Nanobody variants against a Eubacteriales acylphosphatase

The starting design was a 118-residue nanobody modelled against the strands and an adjoining loop of acylphosphatase from Eubacteriales.

Target sequence: MKRYYIIVEGRVQGVGFRYFVQSIAAGYGLTGWVRNLENGMVDMEVQGEDALIHKFMTAVRKGNHFIRVEDYSMKPIALGVDSKFKIKY

Starting design: QVQLQESGGGLVQPGGSLRLSCAASGFTFFSYSMSWVRQAPGEGREWVSSINKRGDYSYYADSVKGRFTIARDNVKNTLYLLMDSLKSDDTAVYYCARRDLSTGRDSWGQGTQVTVSS

In silico complex, binder last:
Amino acid sequence: MKRYYIIVEGRVQGVGFRYFVQSIAAGYGLTGWVRNLENGMVDMEVQGEDALIHKFMTAVRKGNHFIRVEDYSMKPIALGVDSKFKIKY
Amino acid sequence: QVQLQESGGGLVQPGGSLRLSCAASGFTFFSYSMSWVRQAPGEGREWVSSINKRGDYSYYADSVKGRFTIARDNVKNTLYLLMDSLKSDDTAVYYCARRDLSTGRDSWGQGTQVTVSS
């Protein structure tokens, strides 16, 4: 059980990215949140099995026709308490 | 120490064009993605456009798509914003920003004023 703080940049706002992230996280049983930042980046906290978090990150970085992740950072953080993966406003 | 100096702002009529420049120093310019951010009077800062390290991918806020072009020259350490079809809503101070992925924050300069009025 691991938790990460992740920041991504690229074509990640206004393109359905937060829904895309939430869908993948739910599919792997991961909890946490994803949020748009005012400067055009997106940050998130993701918690679950470490192997599943890495599969999640691979899928997020792959993107889709509208979503392009150009770069990211990923930092381990303390475990939290979440019941699901939410979009945070 | 990161230094960003914007220039090229001014007064233009609606439908006019401007080219903004940002001279960068104090860091390895080609290692960072860059952005333009603007602040209209009495409003918060609004992200305008970003460009990746190599300059081969750029992306824009919906409010400026098709009118603005971001570009960079990694030899001259200069970021550009080419603004066409300017509207009164584009009136703002425009800031050049270097993005920091480790913190989610930007480093930015003093800005250049763009005023669009008849």

Every structure and outcome here reflects a computed view of the interface, not a laboratory measurement. Numbering runs sequentially along each chain, without an antibody scheme.

In the binder's CDR3, Leu101 lay against target Ile7, Glu9, Asp71 and Tyr72, while Arg99, Gly104 and Asp106 gathered around the target's loop residue Asn39. CDR1 reached target Glu9 through Ser33, and CDR2 met target Gly10, Arg68, Edge residues Glu70 and Asp71. All mutations were in the binder.

Round 1 combined p.Arg99Leu and p.Leu101Arg, and was predicted to bind far worse than the start. Arg99 had hydrogen-bonded to the target's Asn39 backbone, which a leucine side chain cannot do, and position 101 now brought a charge toward target Ile7. No reliable pose emerged, and either change could have been responsible.

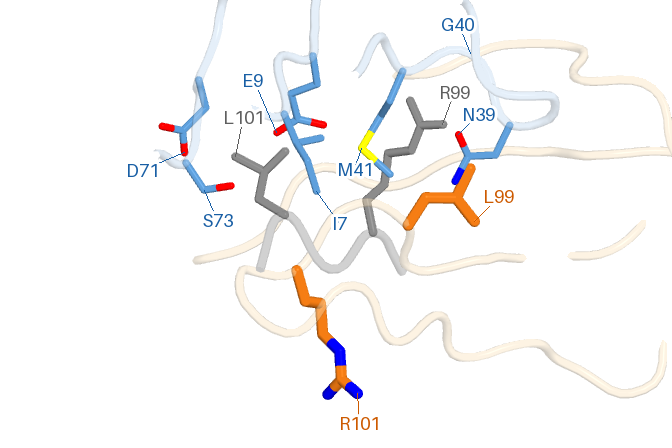
Mutations p.Arg99Leu and p.Leu101Arg, with old side chains gray, new ones orange, and target residues including Ile7 and Asn39 blue. Only one of the repeated predictions is pictured each time, with dashes for its possible hydrogen bonds; the text follows the consensus of the predictions, so the two can differ.

In round 2, the binding prediction for p.Tyr59Glu with p.Arg99Tyr was a large loss. CDR2's Tyr59 had rested on target Gly10 and bonded to its backbone. Glutamate may have been repelled by nearby target acids, or tyrosine may have fitted poorly beside target Asn39, but the variant could not be placed with confidence.

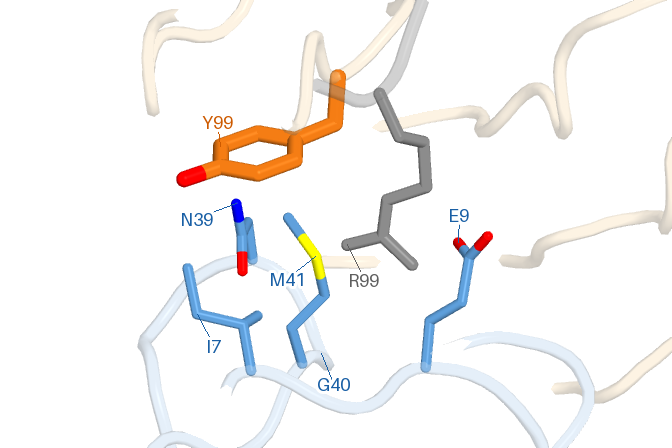
Mutation p.Arg99Tyr near target Asn39 and Met41.

Round 3 applied p.Arg99Asn and p.Leu101Ile, yielding a tighter predicted binder that became the running best. Asn99 hydrogen-bonded to target Asn39 and lay against it and Met41, suggesting that a compact amide suited this loop. Ile101 traded contact with target Asp71 for Val8 and kept its backbone bond to target Ser73. Elsewhere, binder Ser35 gained a bond to the target's Asn39 backbone, and framework Arg45 and Trp47 reached target Glu38 and Gln13, although binder Tyr59 and Gly104 lost hydrogen bonds. Neither mutation could be credited alone.

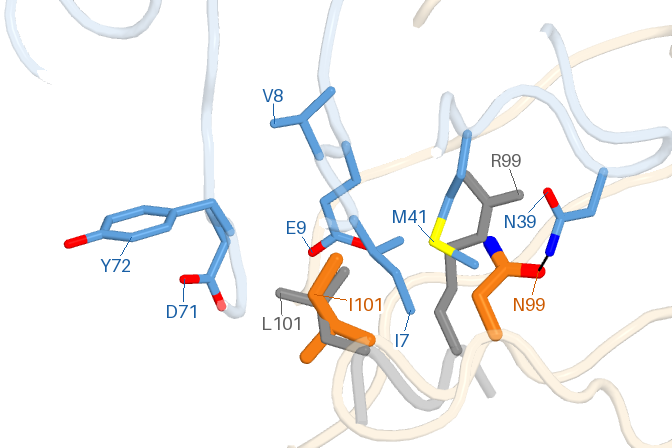
Mutations p.Arg99Asn and p.Leu101Ile with target Val8, Asn39 and Met41.

Round 4 paired p.Asn99His with p.Ile101Ala, which was expected to bind far worse than the running best. Alanine removed most of the side chain covering target Ile7, Val8 and Tyr72, and histidine may have crowded target Asn39. Without a dependable pose, both explanations remained inferences.

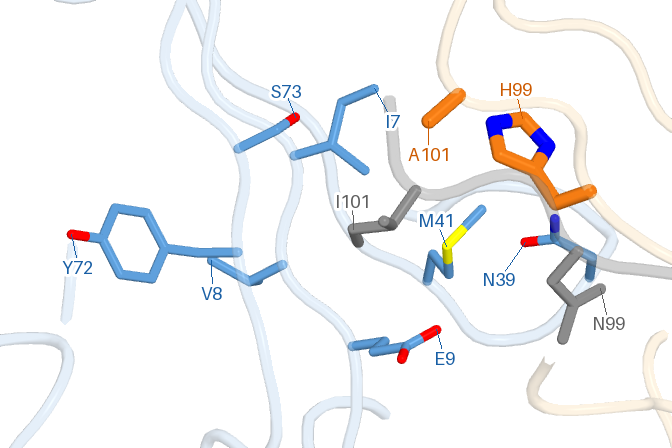
Mutations p.Asn99His and p.Ile101Ala with target Ile7, Asn39 and Tyr72.

The computed call for p.Ser35Leu in round 5 was a large loss. This CDR1 serine had sat against target Asn39 and bonded to its backbone. Leucine was probably too bulky for that space, and no convincing complex formed.

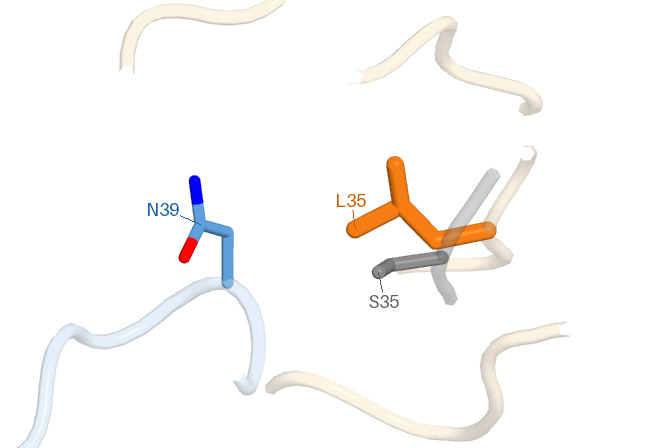
Mutation p.Ser35Leu beside target Asn39.

Round 6 applied p.Ser33Gly and yielded a much looser predicted binder. Glycine removed the hydroxyl that had bonded to target Glu9, and the pose became uncertain, suggesting that this bond helped to locate CDR1.

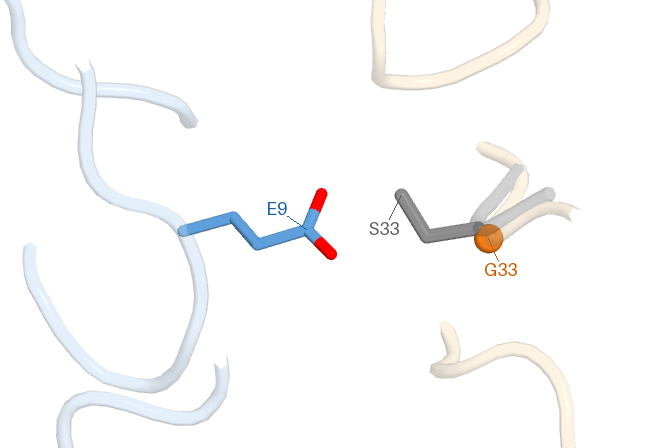
Mutation p.Ser33Gly beside target Glu9.

Versus the running best, p.Asn99Thr with p.Thr103Lys was modelled to bind worse in round 7. Threonine may not have reproduced the amide's bond to target Asn39, while binder Thr103 had only grazed target Ile7. There was no trustworthy pose to help separate the effects.

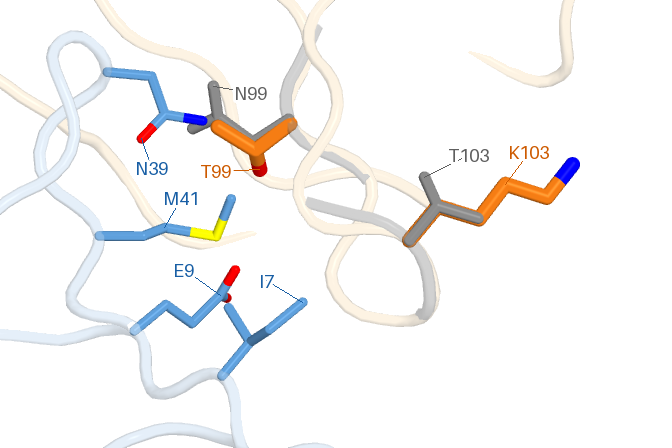
Mutations p.Asn99Thr and p.Thr103Lys with target Ile7 and Asn39.

In round 8, the prediction for p.Ser33Glu with p.Ile101Leu was a large loss, with no settled pose. Leucine had been accommodated at 101 in the start, so suspicion fell on Glu33, which replaced a hydrogen-bond donor with a like charge beside target Glu9.

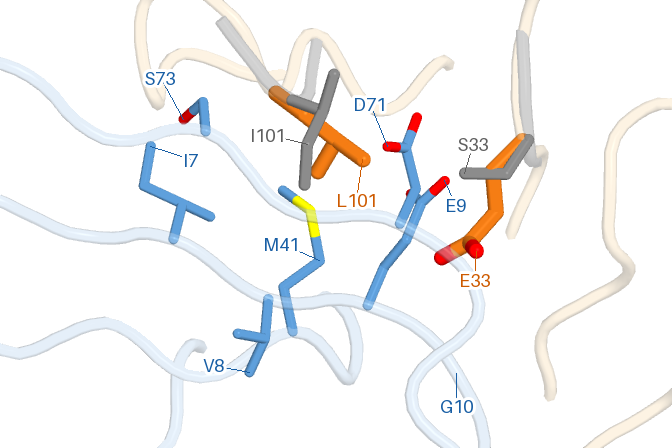
Mutations p.Ser33Glu and p.Ile101Leu with target Ile7 and Glu9.

Round 9 introduced p.Ser35Pro, giving a tighter predicted binder that was carried forward. Proline stayed against target Asn39, but hydrogen bonds to that residue's backbone were lost from both binder position 35 and binder Ser50. The contacts did not explain the gain.

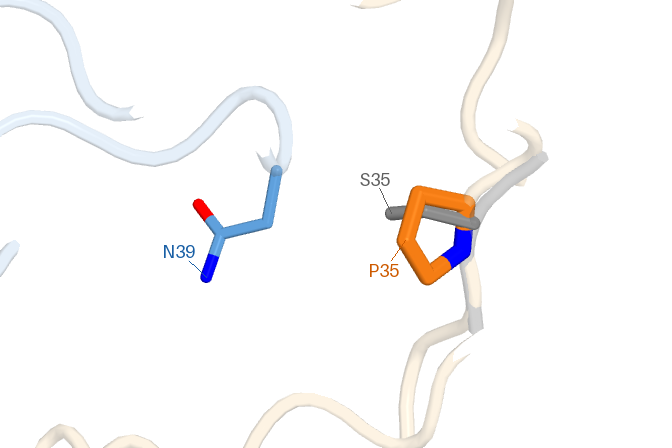
Mutation p.Ser35Pro beside target Asn39.

Round 10 combined p.Tyr59Lys and p.Ile101Thr, and was predicted to bind far worse than the running best. Tyr59 had by now lain along target Gly10 and Arg11 and bonded to Glu70. Lysine may have been repelled by target Arg11, while threonine offered less hydrophobic surface to target Ile7 and Met41. Their actual placement was unresolved.

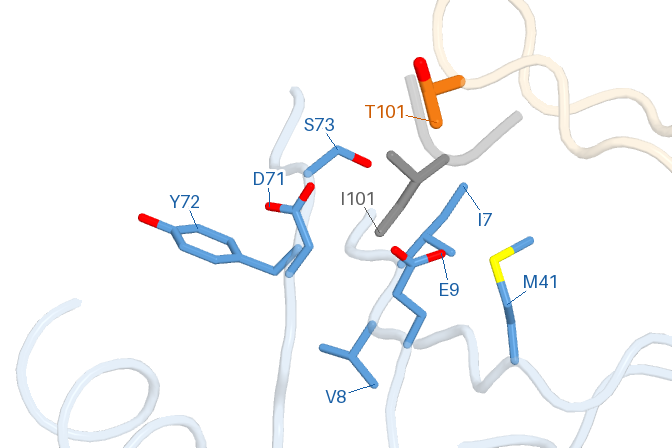
Mutation p.Ile101Thr among target Ile7, Met41 and Tyr72.

The computed call for p.Pro35Ile in round 11 was a large loss. Proline had fitted against target Asn39, whereas isoleucine gave no reliable complex. As with leucine, a larger branched side chain probably lacked room.

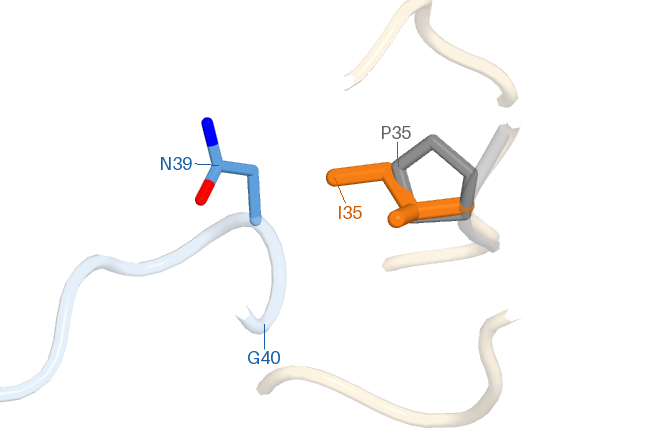
Mutation p.Pro35Ile near target Asn39 and Gly40.

Round 12 applied p.Pro35Leu and p.Ile101Val, yielding a much looser predicted binder of uncertain pose. Valine shortened the side chain lying across target Ile7 and Tyr72. However, Leu35 had already been costly on its own, so valine could not be judged separately.

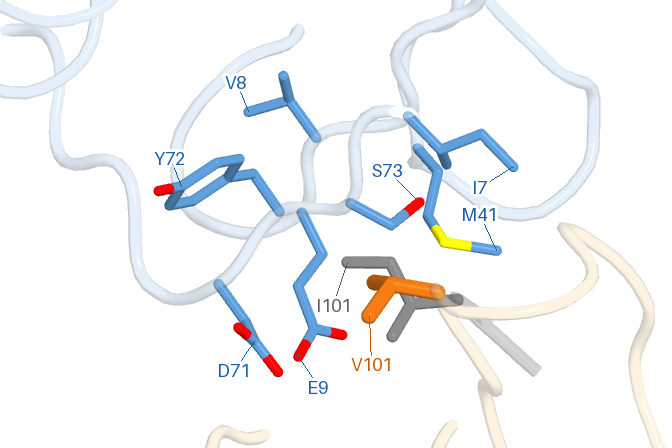
Mutation p.Ile101Val among target Ile7, Val8 and Tyr72.

Versus the running best, p.Ser33Ile was expected to bind far worse in round 13. Isoleucine could not replace serine's hydrogen bond to target Glu9, and no credible pose remained. Together with glycine and glutamate, it pointed to a need for a small donor here.

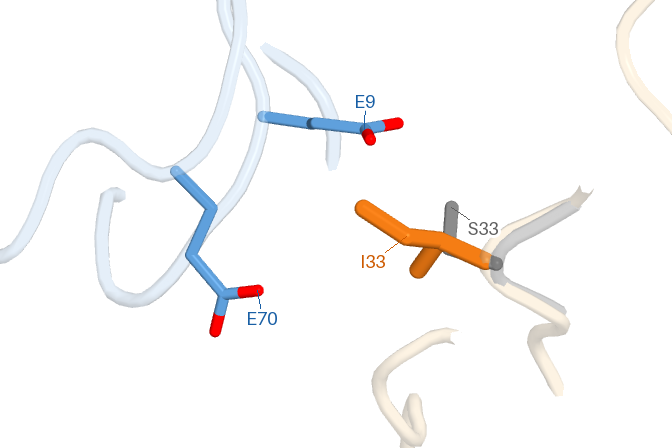
Mutation p.Ser33Ile near target Glu9 and Glu70.

In round 14, the prediction for p.Tyr59Asn was a large loss. Tyrosine had covered target Gly10 and Arg11 while reaching Glu70. Asparagine was presumably too short to do both, though its contacts could not be established.

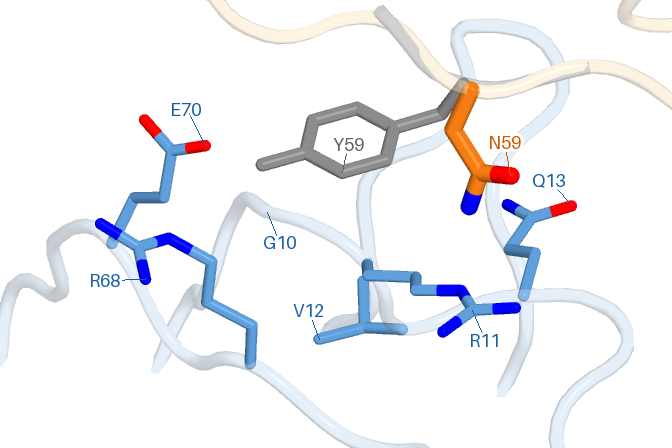
Mutation p.Tyr59Asn with target Gly10, Arg11 and Glu70.

Round 15 applied p.Tyr59Gln and yielded a much looser predicted binder. The longer amide also lacked a dependable pose, suggesting that hydrogen-bonding ability could not substitute for the ring's broad contact with target Gly10 and Arg11.

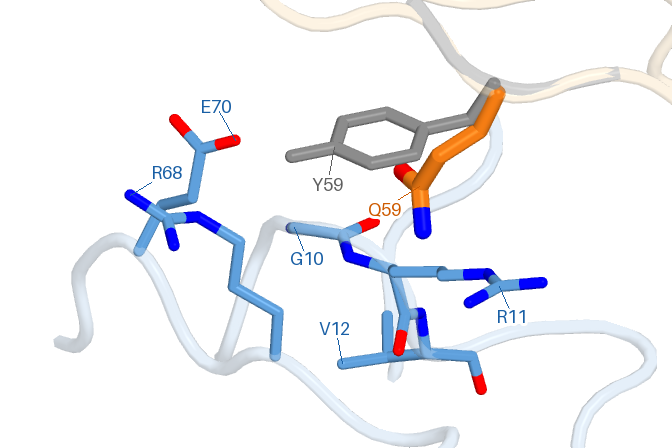
Mutation p.Tyr59Gln with target Gly10, Arg11 and Glu70.

Round 16 paired p.Ile101Leu with p.Asp106Ser, which was modelled to bind better and became the running best. Leu101 kept the backbone bond to target Ser73 but no longer touched target Val8 or Met41. Ser106 retained a hydrogen bond to target Asn39 while shedding a negative charge, perhaps helpful against this acid-rich face. Binder Lys53 formed a salt bridge with target Asp71, and binder Gly104 and Trp108 engaged target Asn39, while binder Asn52 lost its bond to target Glu70. The gain belonged to the pair.

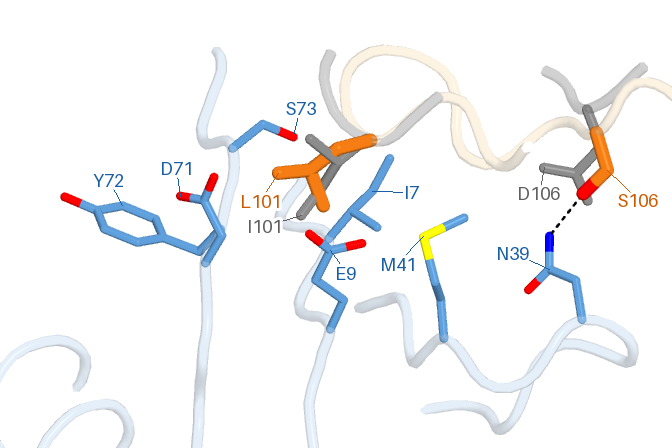
Mutations p.Ile101Leu and p.Asp106Ser with target Ile7, Asn39 and Ser73.

The computed call for p.Tyr59Gln with p.Arg105Leu in round 17 was a loss. Gln59 touched target Arg11 and bonded to the target's Gln13 backbone, but gave up tyrosine's contacts with target Gly10 and Glu70. Position 105 only brushed target Asn39 and Met41 before and after, making the missing tyrosine the likelier cause.

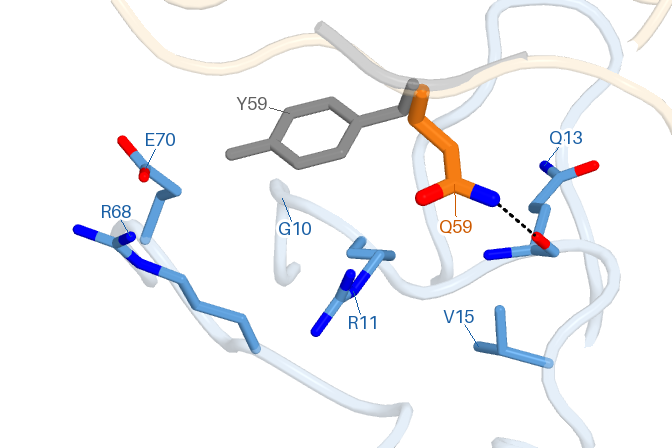
Mutation p.Tyr59Gln with target Arg11, Gln13 and Glu70.

Round 18 applied p.Pro35Ser, yielding a tighter predicted binder that was kept. Serine restored the bond to the target's Asn39 backbone, and binder Asn52 regained target Glu70, although binder Asn99 lost its bond to that backbone and binder Trp108 lost contact with target Asn39. Since the opposite exchange had helped in round 9, the preference probably depended on the intervening CDR3 changes.

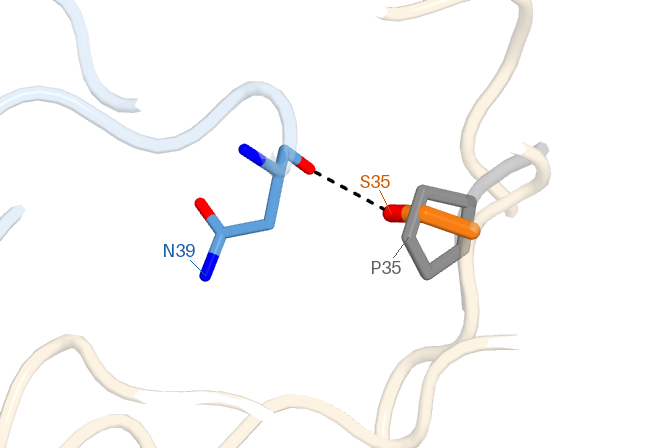
Mutation p.Pro35Ser beside target Asn39.

Versus the running best, p.Leu101Gln with p.Thr103Ser was predicted to bind far worse in round 19, with no secure pose. Thr103 had only skimmed target Tyr5 and Ile7, whereas Leu101 had covered target Ile7, Val8 and Tyr72. Making that side chain polar was the more plausible cause.

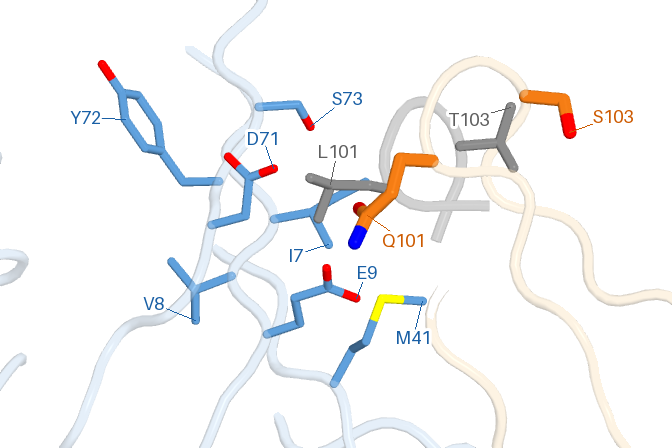
Mutations p.Leu101Gln and p.Thr103Ser with target Ile7, Val8 and Tyr72.

The best design overall came from round 18: QVQLQESGGGLVQPGGSLRLSCAASGFTFFSYSMSWVRQAPGEGREWVSSINKRGDYSYYADSVKGRFTIARDNVKNTLYLLMDSLKSDDTAVYYCARNDLSTGRSSWGQGTQVTVSS

It differed from the start only by p.Arg99Asn and p.Asp106Ser, yet was predicted to bind far better, with a confidently modelled interface.

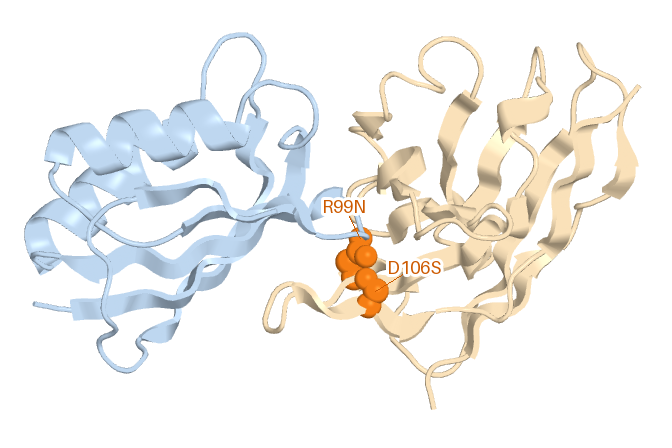
The whole final complex, with the target pale blue, the binder pale orange and the side chains that differ from the start as orange spheres.

The predictions favored compact polar binder residues around target Asn39: Asn99, Ser106 and Ser35, supported by the Gly104 backbone and framework Trp47. Proline also served at 35, depending on the background. Along the target's strands, they favored binder Ser33 to bond with target Glu9, binder Tyr59 to span target Gly10, Arg11 and Glu70, and leucine or isoleucine at 101 to cover target Ile7 and Tyr72. They disfavored every tested replacement of Ser33 or Tyr59, and bulky aliphatic residues at 35. Smaller, polar or charged residues at 101, and leucine, tyrosine, histidine or threonine at 99, also looked best avoided, although that evidence came only from paired mutations.